Student: The target is a HEPN domain-containing protein: MEEYKLWLKKTREDLRWTKHNLEVKEYSGTCFSAQQAVEKSLKAYLLFKGKSLRKTHDVIALLKDCIEVDDSFEELEDMIEVLFPYYATTRYPFGDELFTFSKMRAKKAYSAASKIVKFVEEKI

The starting nanobody, numbered sequentially like the target, is: EVQLVESGGGVVQPGGSLRLSCAASGFTSRFYIMYWYRQAAGIERELIASIASNGWTGYVDSVKGRFTISRDNSENTMYLQMNSLRAEDTGLYYCARLDRLLYGPSSYQIYWGQGTLVTVSS

The two are predicted to dock like this:
Amino acid sequence: MEEYKLWLKKTREDLRWTKHNLEVKEYSGTCFSAQQAVEKSLKAYLLFKGKSLRKTHDVIALLKDCIEVDDSFEELEDMIEVLFPYYATTRYPFGDELFTFSKMRAKKAYSAASKIVKFVEEKI
Amino acid sequence: EVQLVESGGGVVQPGGSLRLSCAASGFTSRFYIMYWYRQAAGIERELIASIASNGWTGYVDSVKGRFTISRDNSENTMYLQMNSLRAEDTGLYYCARLDRLLYGPSSYQIYWGQGTLVTVSS
């Protein structure tokens, strides 16, 4: 089985998990799963294009790699910004508990992740 | 050269208000978090509020409802509106900025201001 298809399968699983977390009001879990789906979708695209993967969780770095392959990925920057700084919050000087994971933020994260995954699937 | 400069500290009575400013210059990243920290005498610096580049905010419990972090997008200035001030809010207030670096290896860089003194006393 081609490796990029395995990453797409995992992407769809994370997106389903994101929707479930939103429905059960697990807002921090919603934001985490949304970021995971986006990460895996960008990795799937890079593998589909024959690129080697960085070992990273940094979706900004992965988006930059995708833009170098196809500059139409620049239109994802605003949607990626919705997910920032969820990953970065684990890098706080004093912890990651300061930001509030509200329903509104979780809904935005799910919407952004869904749009990004759709965009990537249309490019594969 | 990047720079963070705080202002607006002063002496105020309990129950009063102050508005702190942090002027940021020389920064180019669209992905960042800005913070307010405070340090009372003999105590470690504590994070009290944050605002991300997408407008996402957070506060520690001791200041929720009394303090509001905000920014002026056109001038790269962050604010901390402090209301209902208490004696325990006395301290040196620092702004800080965590940037996502755009060049070289993926990394984050933190920058600090010099601090502005807030004294709440009768």

All structures and binding outcomes here are computed, not measured.

Would p.Arg30Lys with p.Gly58Met hurt the binder's predicted grip? Its Arg30 in CDR1 forms salt bridges with target Glu77, Asp78 and Glu81, while Gly58 in CDR2 grazes target Leu98 and Phe99.

Tutor: Yes, predicted binding weakens, and the variant has no reliable placement on the target. Lysine may span the acidic cluster less well, or methionine may crowd the interface, but the effects cannot be separated.

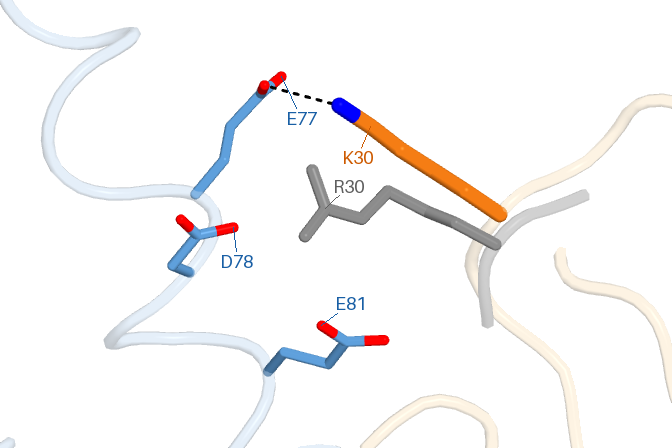
The p.Arg30Lys swap, with the old side chain gray, the new one orange, and target Glu77, Asp78 and Glu81 blue. The close-ups each come from a single predicted structure, whose polar contacts are dashed; the text counts only contacts that most of the models share.

Student: How does modelled binding shift, if at all, with p.Ser50Tyr? This CDR2 serine rests against target Phe99.

Tutor: It shifts downward from the start, according to the prediction. The new contacts are uncertain, though a tyrosine ring may be too large for the space serine occupies.

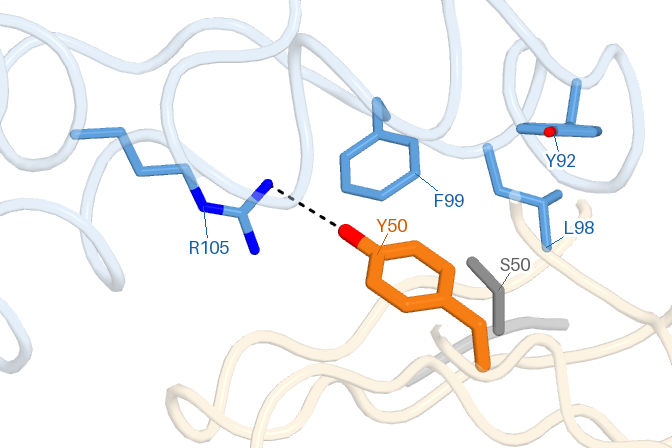
The p.Ser50Tyr swap with target Tyr92, Leu98, Phe99 and Arg105.

Student: Is p.Gly58Arg with p.Leu102Ile expected to gain or lose affinity? Gly58 brushes target Leu98 and Phe99, and the backbone of Leu102 in CDR3 hydrogen-bonds to target Lys64.

Tutor: It loses predicted affinity, with no trustworthy structure to show why. Arginine adds bulk and charge, while isoleucine branches close to the backbone and could reshape its loop. Either might be responsible.

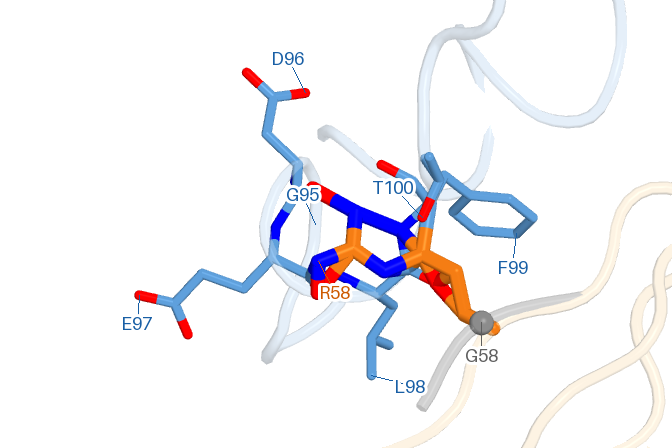
The p.Gly58Arg swap with the target stretch from Gly95 to Thr100.

Student: Is p.Ala52Asp an upgrade or a downgrade? Ala52 in CDR2 sits against target Pro85 and Phe99.

Tutor: A predicted downgrade, so the start remains the best design so far. The bound arrangement is unclear, but burying a charge against these nonpolar rings would probably be costly.

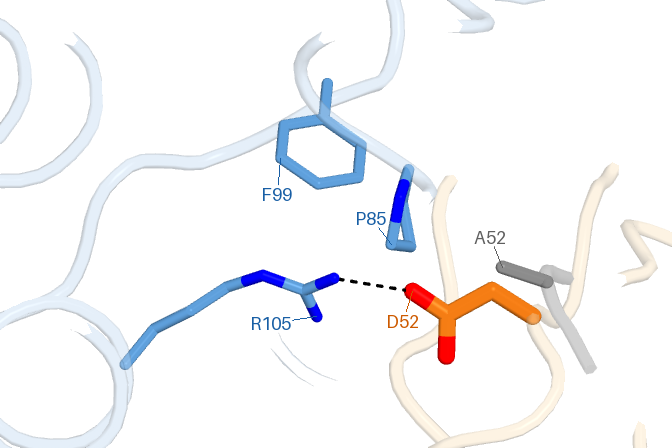
The p.Ala52Asp swap with target Pro85, Phe99 and Arg105.

Student: Judge p.Tyr108Arg, which replaces a CDR3 tyrosine touching target Ala88. Does computed binding drop?

Tutor: No, predicted binding climbs, and this becomes the best design so far. Arg108 forms a salt bridge with target Asp58. Elsewhere, binder Leu102 gains contact with target Leu63, and binder Tyr103 hydrogen-bonds to target Glu74 and Glu77. The benefit may come from both charge pairing and a better-seated loop.

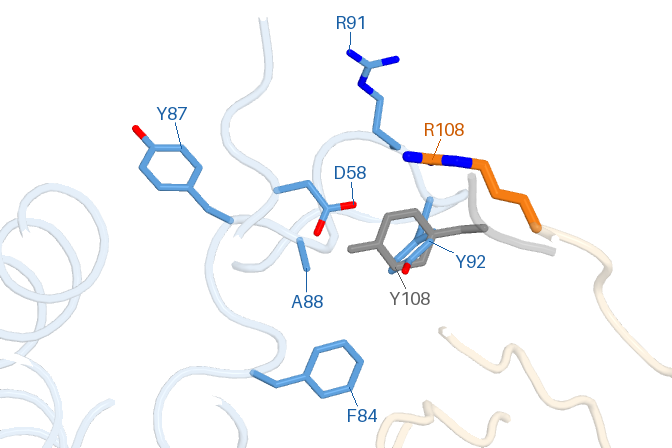
The p.Tyr108Arg swap with target residues including Asp58, Phe84 and Ala88.

Student: With Arg108 carried forward, is p.Asn54Asp predicted to bind more tightly, and so worth synthesizing? Asn54 in CDR2 touches target Glu81 and hydrogen-bonds to the target backbone at Glu81, Val82 and Phe84. Its own backbone bonds to target Arg105.

Tutor: Yes, likely worth it: predicted binding improves, and the swap joins Arg108 in the best design so far. Asp54 still touches Glu81 but trades those hydrogen bonds for salt bridges with target Arg105 and Lys108. Adding a negative charge with little change in size seems to suit this basic patch. Binder Ile33 also gains contact with target Phe99, binder Ser53 hydrogen-bonds to target Glu81, and binder Thr57 pairs backbones with target Thr100.

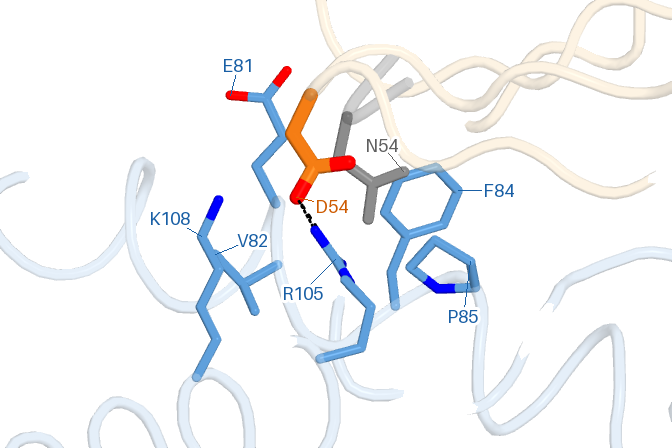
The p.Asn54Asp swap with target residues including Glu81, Arg105 and Lys108.

Student: Would p.Trp56Tyr hurt that design's modelled grip? Trp56 in CDR2 lies against target Pro85, Tyr86, Phe99, Thr100, Phe101 and Arg105, and hydrogen-bonds to the Thr100 backbone.

Tutor: Yes, it is expected to weaken binding greatly. No dependable complex emerges. Although aromatic, tyrosine probably cannot reproduce tryptophan's broad surface or the position of its hydrogen-bond donor.

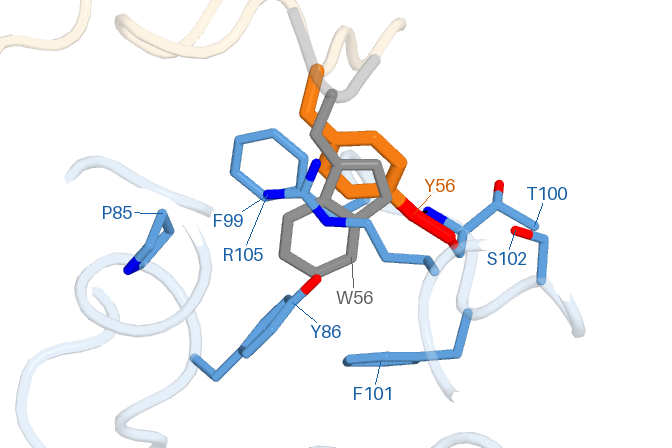
The p.Trp56Tyr swap with target residues including Pro85, Phe99 and Thr100.

Student: How is binding expected to shift with p.Phe31Asn? Phe31 in CDR1 contacts target Ile60, Glu77, Ile80, Glu81 and Phe84.

Tutor: Predicted binding shifts sharply downward. Asparagine's contacts cannot be assigned, but a small polar amide seems a poor substitute for a ring nestled among isoleucines and a phenylalanine.

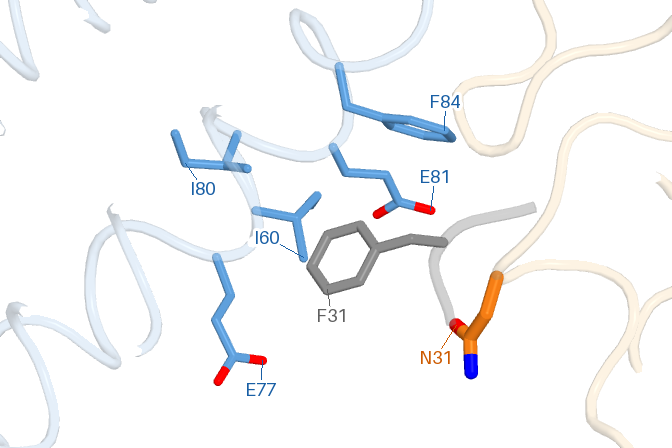
The p.Phe31Asn variant laid onto the earlier design's pose, with target Ile60, Glu77, Ile80, Glu81 and Phe84.

Student: Does p.Ser50Met with p.Trp56Thr gain or lose computed affinity against the best design so far? Ser50 touches target Leu98 and Phe99, while Trp56 covers the patch around target Pro85, Phe99 and Arg105.

Tutor: It loses a great deal of predicted affinity, and its position on the target is unresolved. Removing the tryptophan ring could be enough, given the tyrosine result, though methionine may also crowd its neighbours.

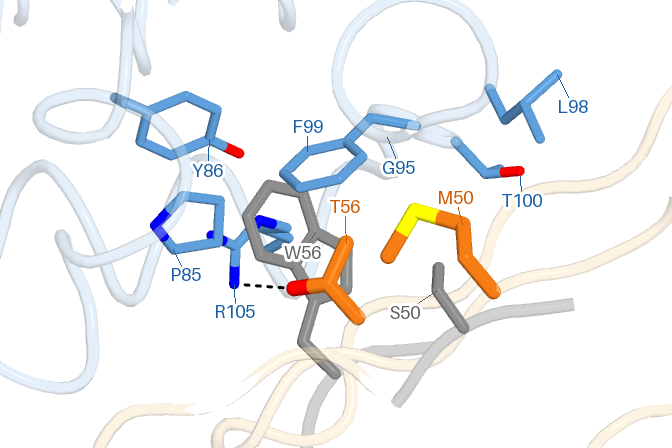
The p.Trp56Thr and p.Ser50Met swaps with target residues including Pro85, Leu98, Phe99 and Arg105.

Student: Is p.Phe31Ile an upgrade or a downgrade? It replaces the ring beside target Ile60, Ile80 and Phe84.

Tutor: A large predicted downgrade, again without a credible bound structure. Since both asparagine and isoleucine fare badly, the site probably needs phenylalanine's size and flat shape as well as its nonpolar character.

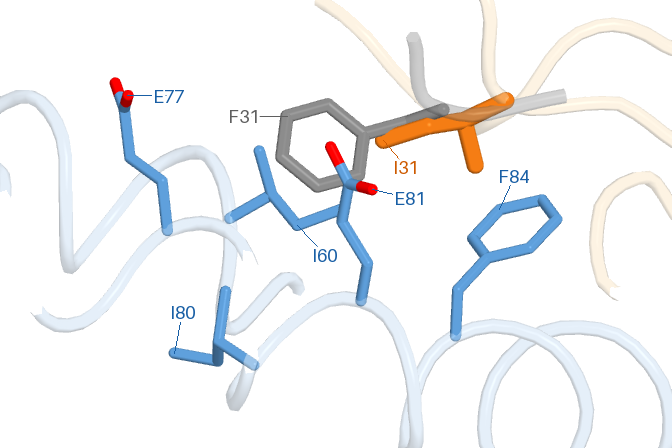
The p.Phe31Ile swap with target Ile60, Glu77, Ile80, Glu81 and Phe84.

Student: Judge p.Tyr32Ile, at a CDR1 tyrosine that lightly brushes target Phe84. Does predicted binding drop?

Tutor: Yes, computed binding drops steeply, and the new contacts are unknown. That faint original contact doesn't explain the loss. Tyrosine may instead support the loop that presents binder Phe31 and Ile33.

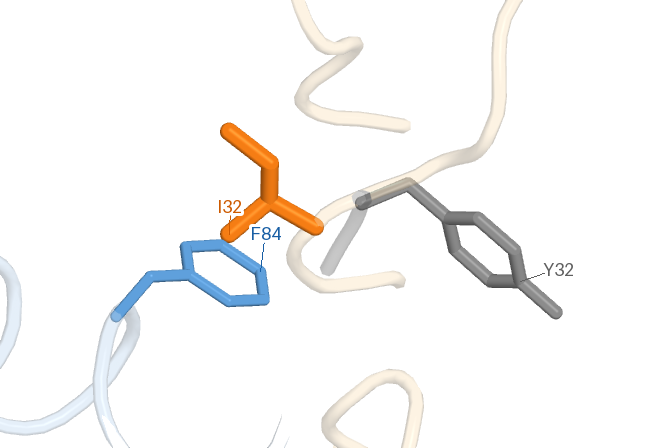
The p.Tyr32Ile variant laid onto the earlier design's pose, with target Phe84.

Student: Is p.Thr57Asn with p.Arg108Tyr worth synthesizing? Thr57 in CDR2 shares a backbone hydrogen bond with target Thr100. In the best design so far, Arg108 now just skims target Tyr92 and Phe94.

Tutor: Yes, likely worth it. Predicted binding improves, and both swaps go forward with Asp54. Asn57 keeps the backbone bond, and the restored Tyr108 lies against target Phe84 and Ala88, while binder Arg100 loses contact with Phe84.

Arginine helps in the earlier setting, where it reaches target Asp58, but that bridge is absent from the model once Asp54 is present. A ring may therefore serve better here. Still, neither swap is tried alone on this design, so neither can take the credit.

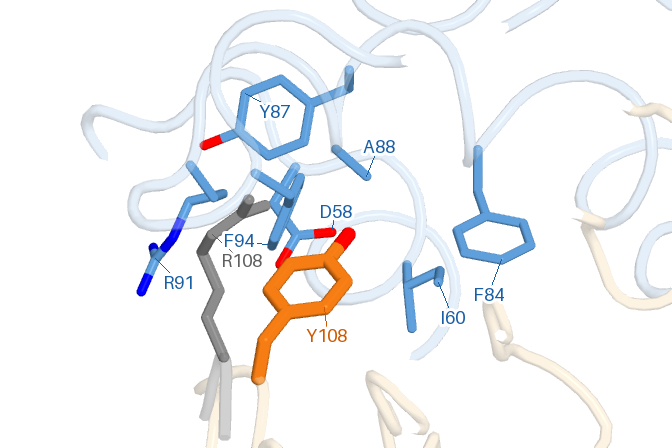
The p.Arg108Tyr swap with target residues including Asp58, Phe84 and Ala88.

Student: Would p.Gly58Trp hurt this design's predicted grip? Binder Gly58 now makes a backbone-to-backbone hydrogen bond with target Leu98.

Tutor: Yes, modelled binding weakens severely, leaving no convincing placement. Glycine probably lets the backbones approach closely, and a bulky ring could hold them apart.

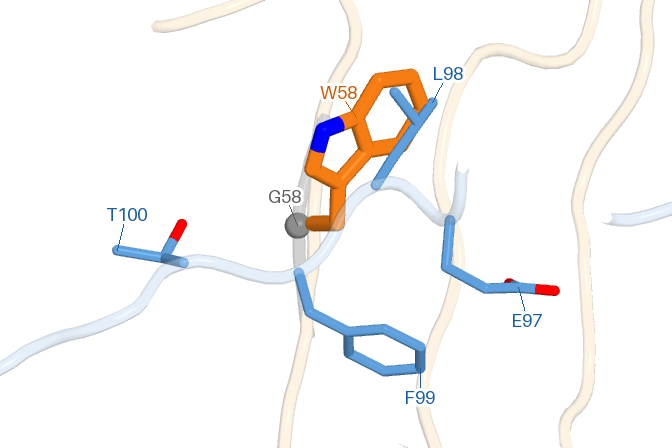
The p.Gly58Trp variant laid onto the earlier design's pose, with target Glu97, Leu98, Phe99 and Thr100.

Student: How does computed binding shift with p.Arg30Ser? Arg30 lies along target Glu77 and Asp78, forming salt bridges with them and with Glu81.

Tutor: It shifts far downward in the prediction. The geometry is uncertain, but serine has neither the charge nor the reach for those bridges. The earlier lysine variant hints that charge alone may not suffice, although its accompanying swap clouds that comparison.

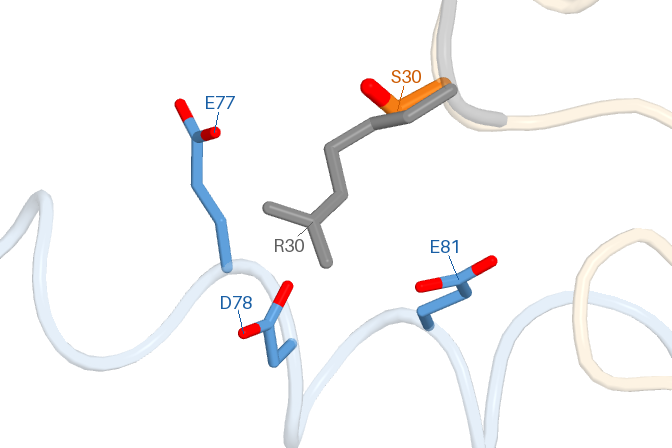
The p.Arg30Ser swap with target Glu77, Asp78 and Glu81.

Student: Is p.Ile33Val expected to gain or lose affinity? Ile33 in CDR1 touches target Phe84, Pro85 and Phe99.

Tutor: It loses predicted affinity by a wide margin. Valine keeps Pro85 and Phe99 and picks up target Thr89, but no longer reaches Phe84. Binder Arg100 gains contact with that ring, while binder Ser53 and Asp54 stop nestling against target Glu81. Removing a single carbon may thus change how the neighbouring loop sits.

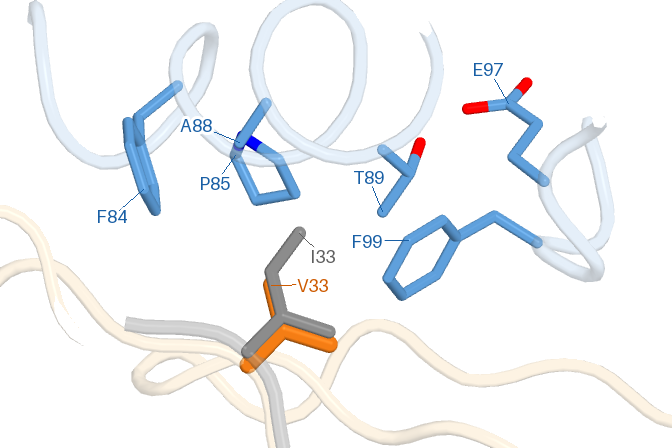
The p.Ile33Val swap with target residues including Phe84, Pro85, Thr89 and Phe99.

Student: Is p.Leu98Met an upgrade or a downgrade? This is the binder's own Leu98, in CDR3, which rests on target Phe94.

Tutor: A predicted downgrade. Methionine contacts target Tyr92 instead, and binder Arg100 and Leu102 gain contacts with target Phe84 and Ile67, respectively. However, binder Asp54 loses its bridge to target Lys108, and binder Tyr108 leaves target Phe84 and Ala88. The longer, more flexible side chain may favor an arrangement that gives up more than it gains.

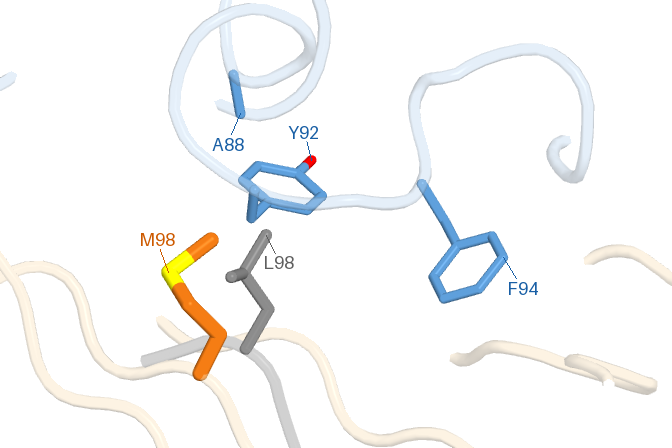
The p.Leu98Met swap with target Ala88, Tyr92 and Phe94.

Student: Judge p.Gly58Tyr, at the glycine that pairs backbones with target Leu98. Does modelled binding drop?

Tutor: Yes, predicted binding drops heavily, with no reliable contacts to inspect. Methionine, arginine, tryptophan and tyrosine here all appear in poorer variants. That suggests a lack of room, although only the aromatic swaps are tried alone.

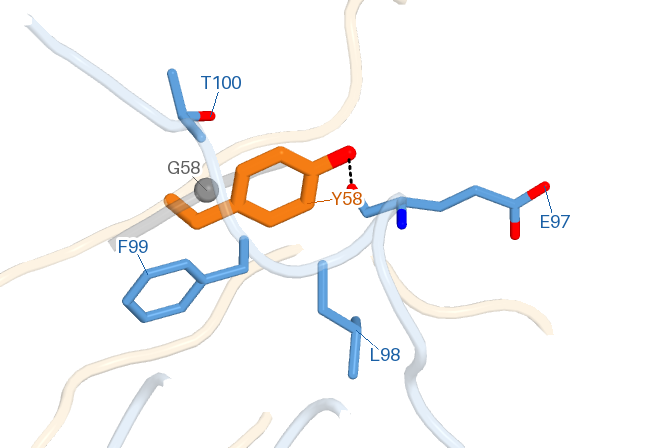
The p.Gly58Tyr swap with target Glu97, Leu98, Phe99 and Thr100.

Student: Is p.Trp56Leu predicted to bind more tightly, and so worth synthesizing? Trp56 contacts target Pro85, Phe99, Thr100, Phe101 and Arg105, and hydrogen-bonds to the Thr100 backbone.

Tutor: No, it is predicted to bind far worse. Leucine retains Pro85, Phe99 and Arg105 but loses Thr100, Phe101 and the hydrogen bond. Binder Ser53 and Asp54 also lose their close fit against target Glu81, and Asp54's bridge to target Lys108 disappears. Like tyrosine and threonine, leucine apparently cannot match tryptophan's combination of breadth and hydrogen bonding.

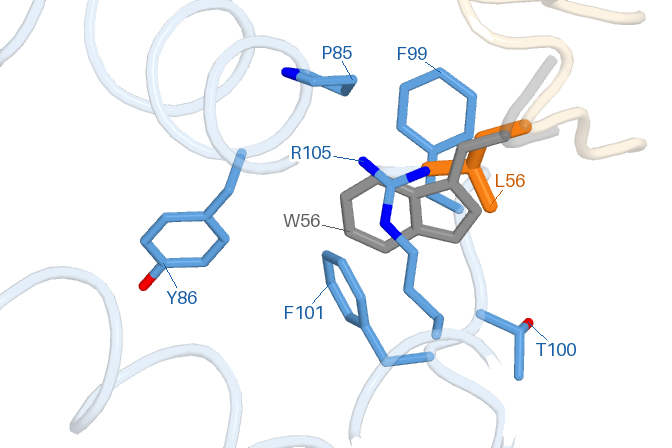
The p.Trp56Leu swap with target residues including Pro85, Phe99, Thr100 and Phe101.

Student: Which design comes out best overall?

Tutor: The one carrying p.Asn54Asp and p.Thr57Asn, with position 108 back at tyrosine. It is predicted to bind far better than the start, with moderate confidence in the modelled interface.

Its sequence is: EVQLVESGGGVVQPGGSLRLSCAASGFTSRFYIMYWYRQAAGIERELIASIASDGWNGYVDSVKGRFTISRDNSENTMYLQMNSLRAEDTGLYYCARLDRLLYGPSSYQIYWGQGTLVTVSS

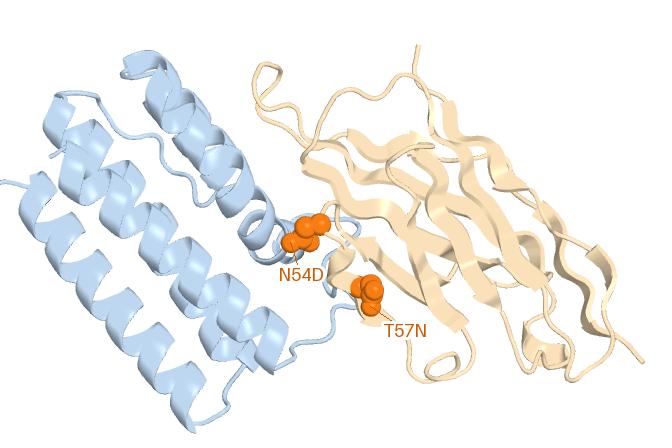
The whole final complex, with the target pale blue, the binder pale orange, and the side chains changed by p.Asn54Asp and p.Thr57Asn as orange spheres.

Student: What does this target want from a binder?

Tutor: The predictions favor a closely fitted nonpolar centre. That means Phe31's flat ring against target Ile60, Ile80 and Phe84, and Ile33's full length across target Phe84, Pro85 and Phe99. It also means Trp56's broad ring, with its hydrogen bond to target Thr100.

Around that centre, they favor complementary charges: Arg30 for target Glu77, Asp78 and Glu81, and Asp54 for target Arg105 and Lys108. The best design also pairs Arg100 with target Asp58, and the backbones of Asn57 and Gly58 with target Thr100 and Leu98. Binder Tyr32 and Leu98 look worth keeping, while the choice at 108 may depend on the surrounding design.

On the binder, the predictions argue against bulk at 50 and 58, a negative charge at 52, and smaller side chains at 30, 31, 33 or 56, even when the swap looks conservative.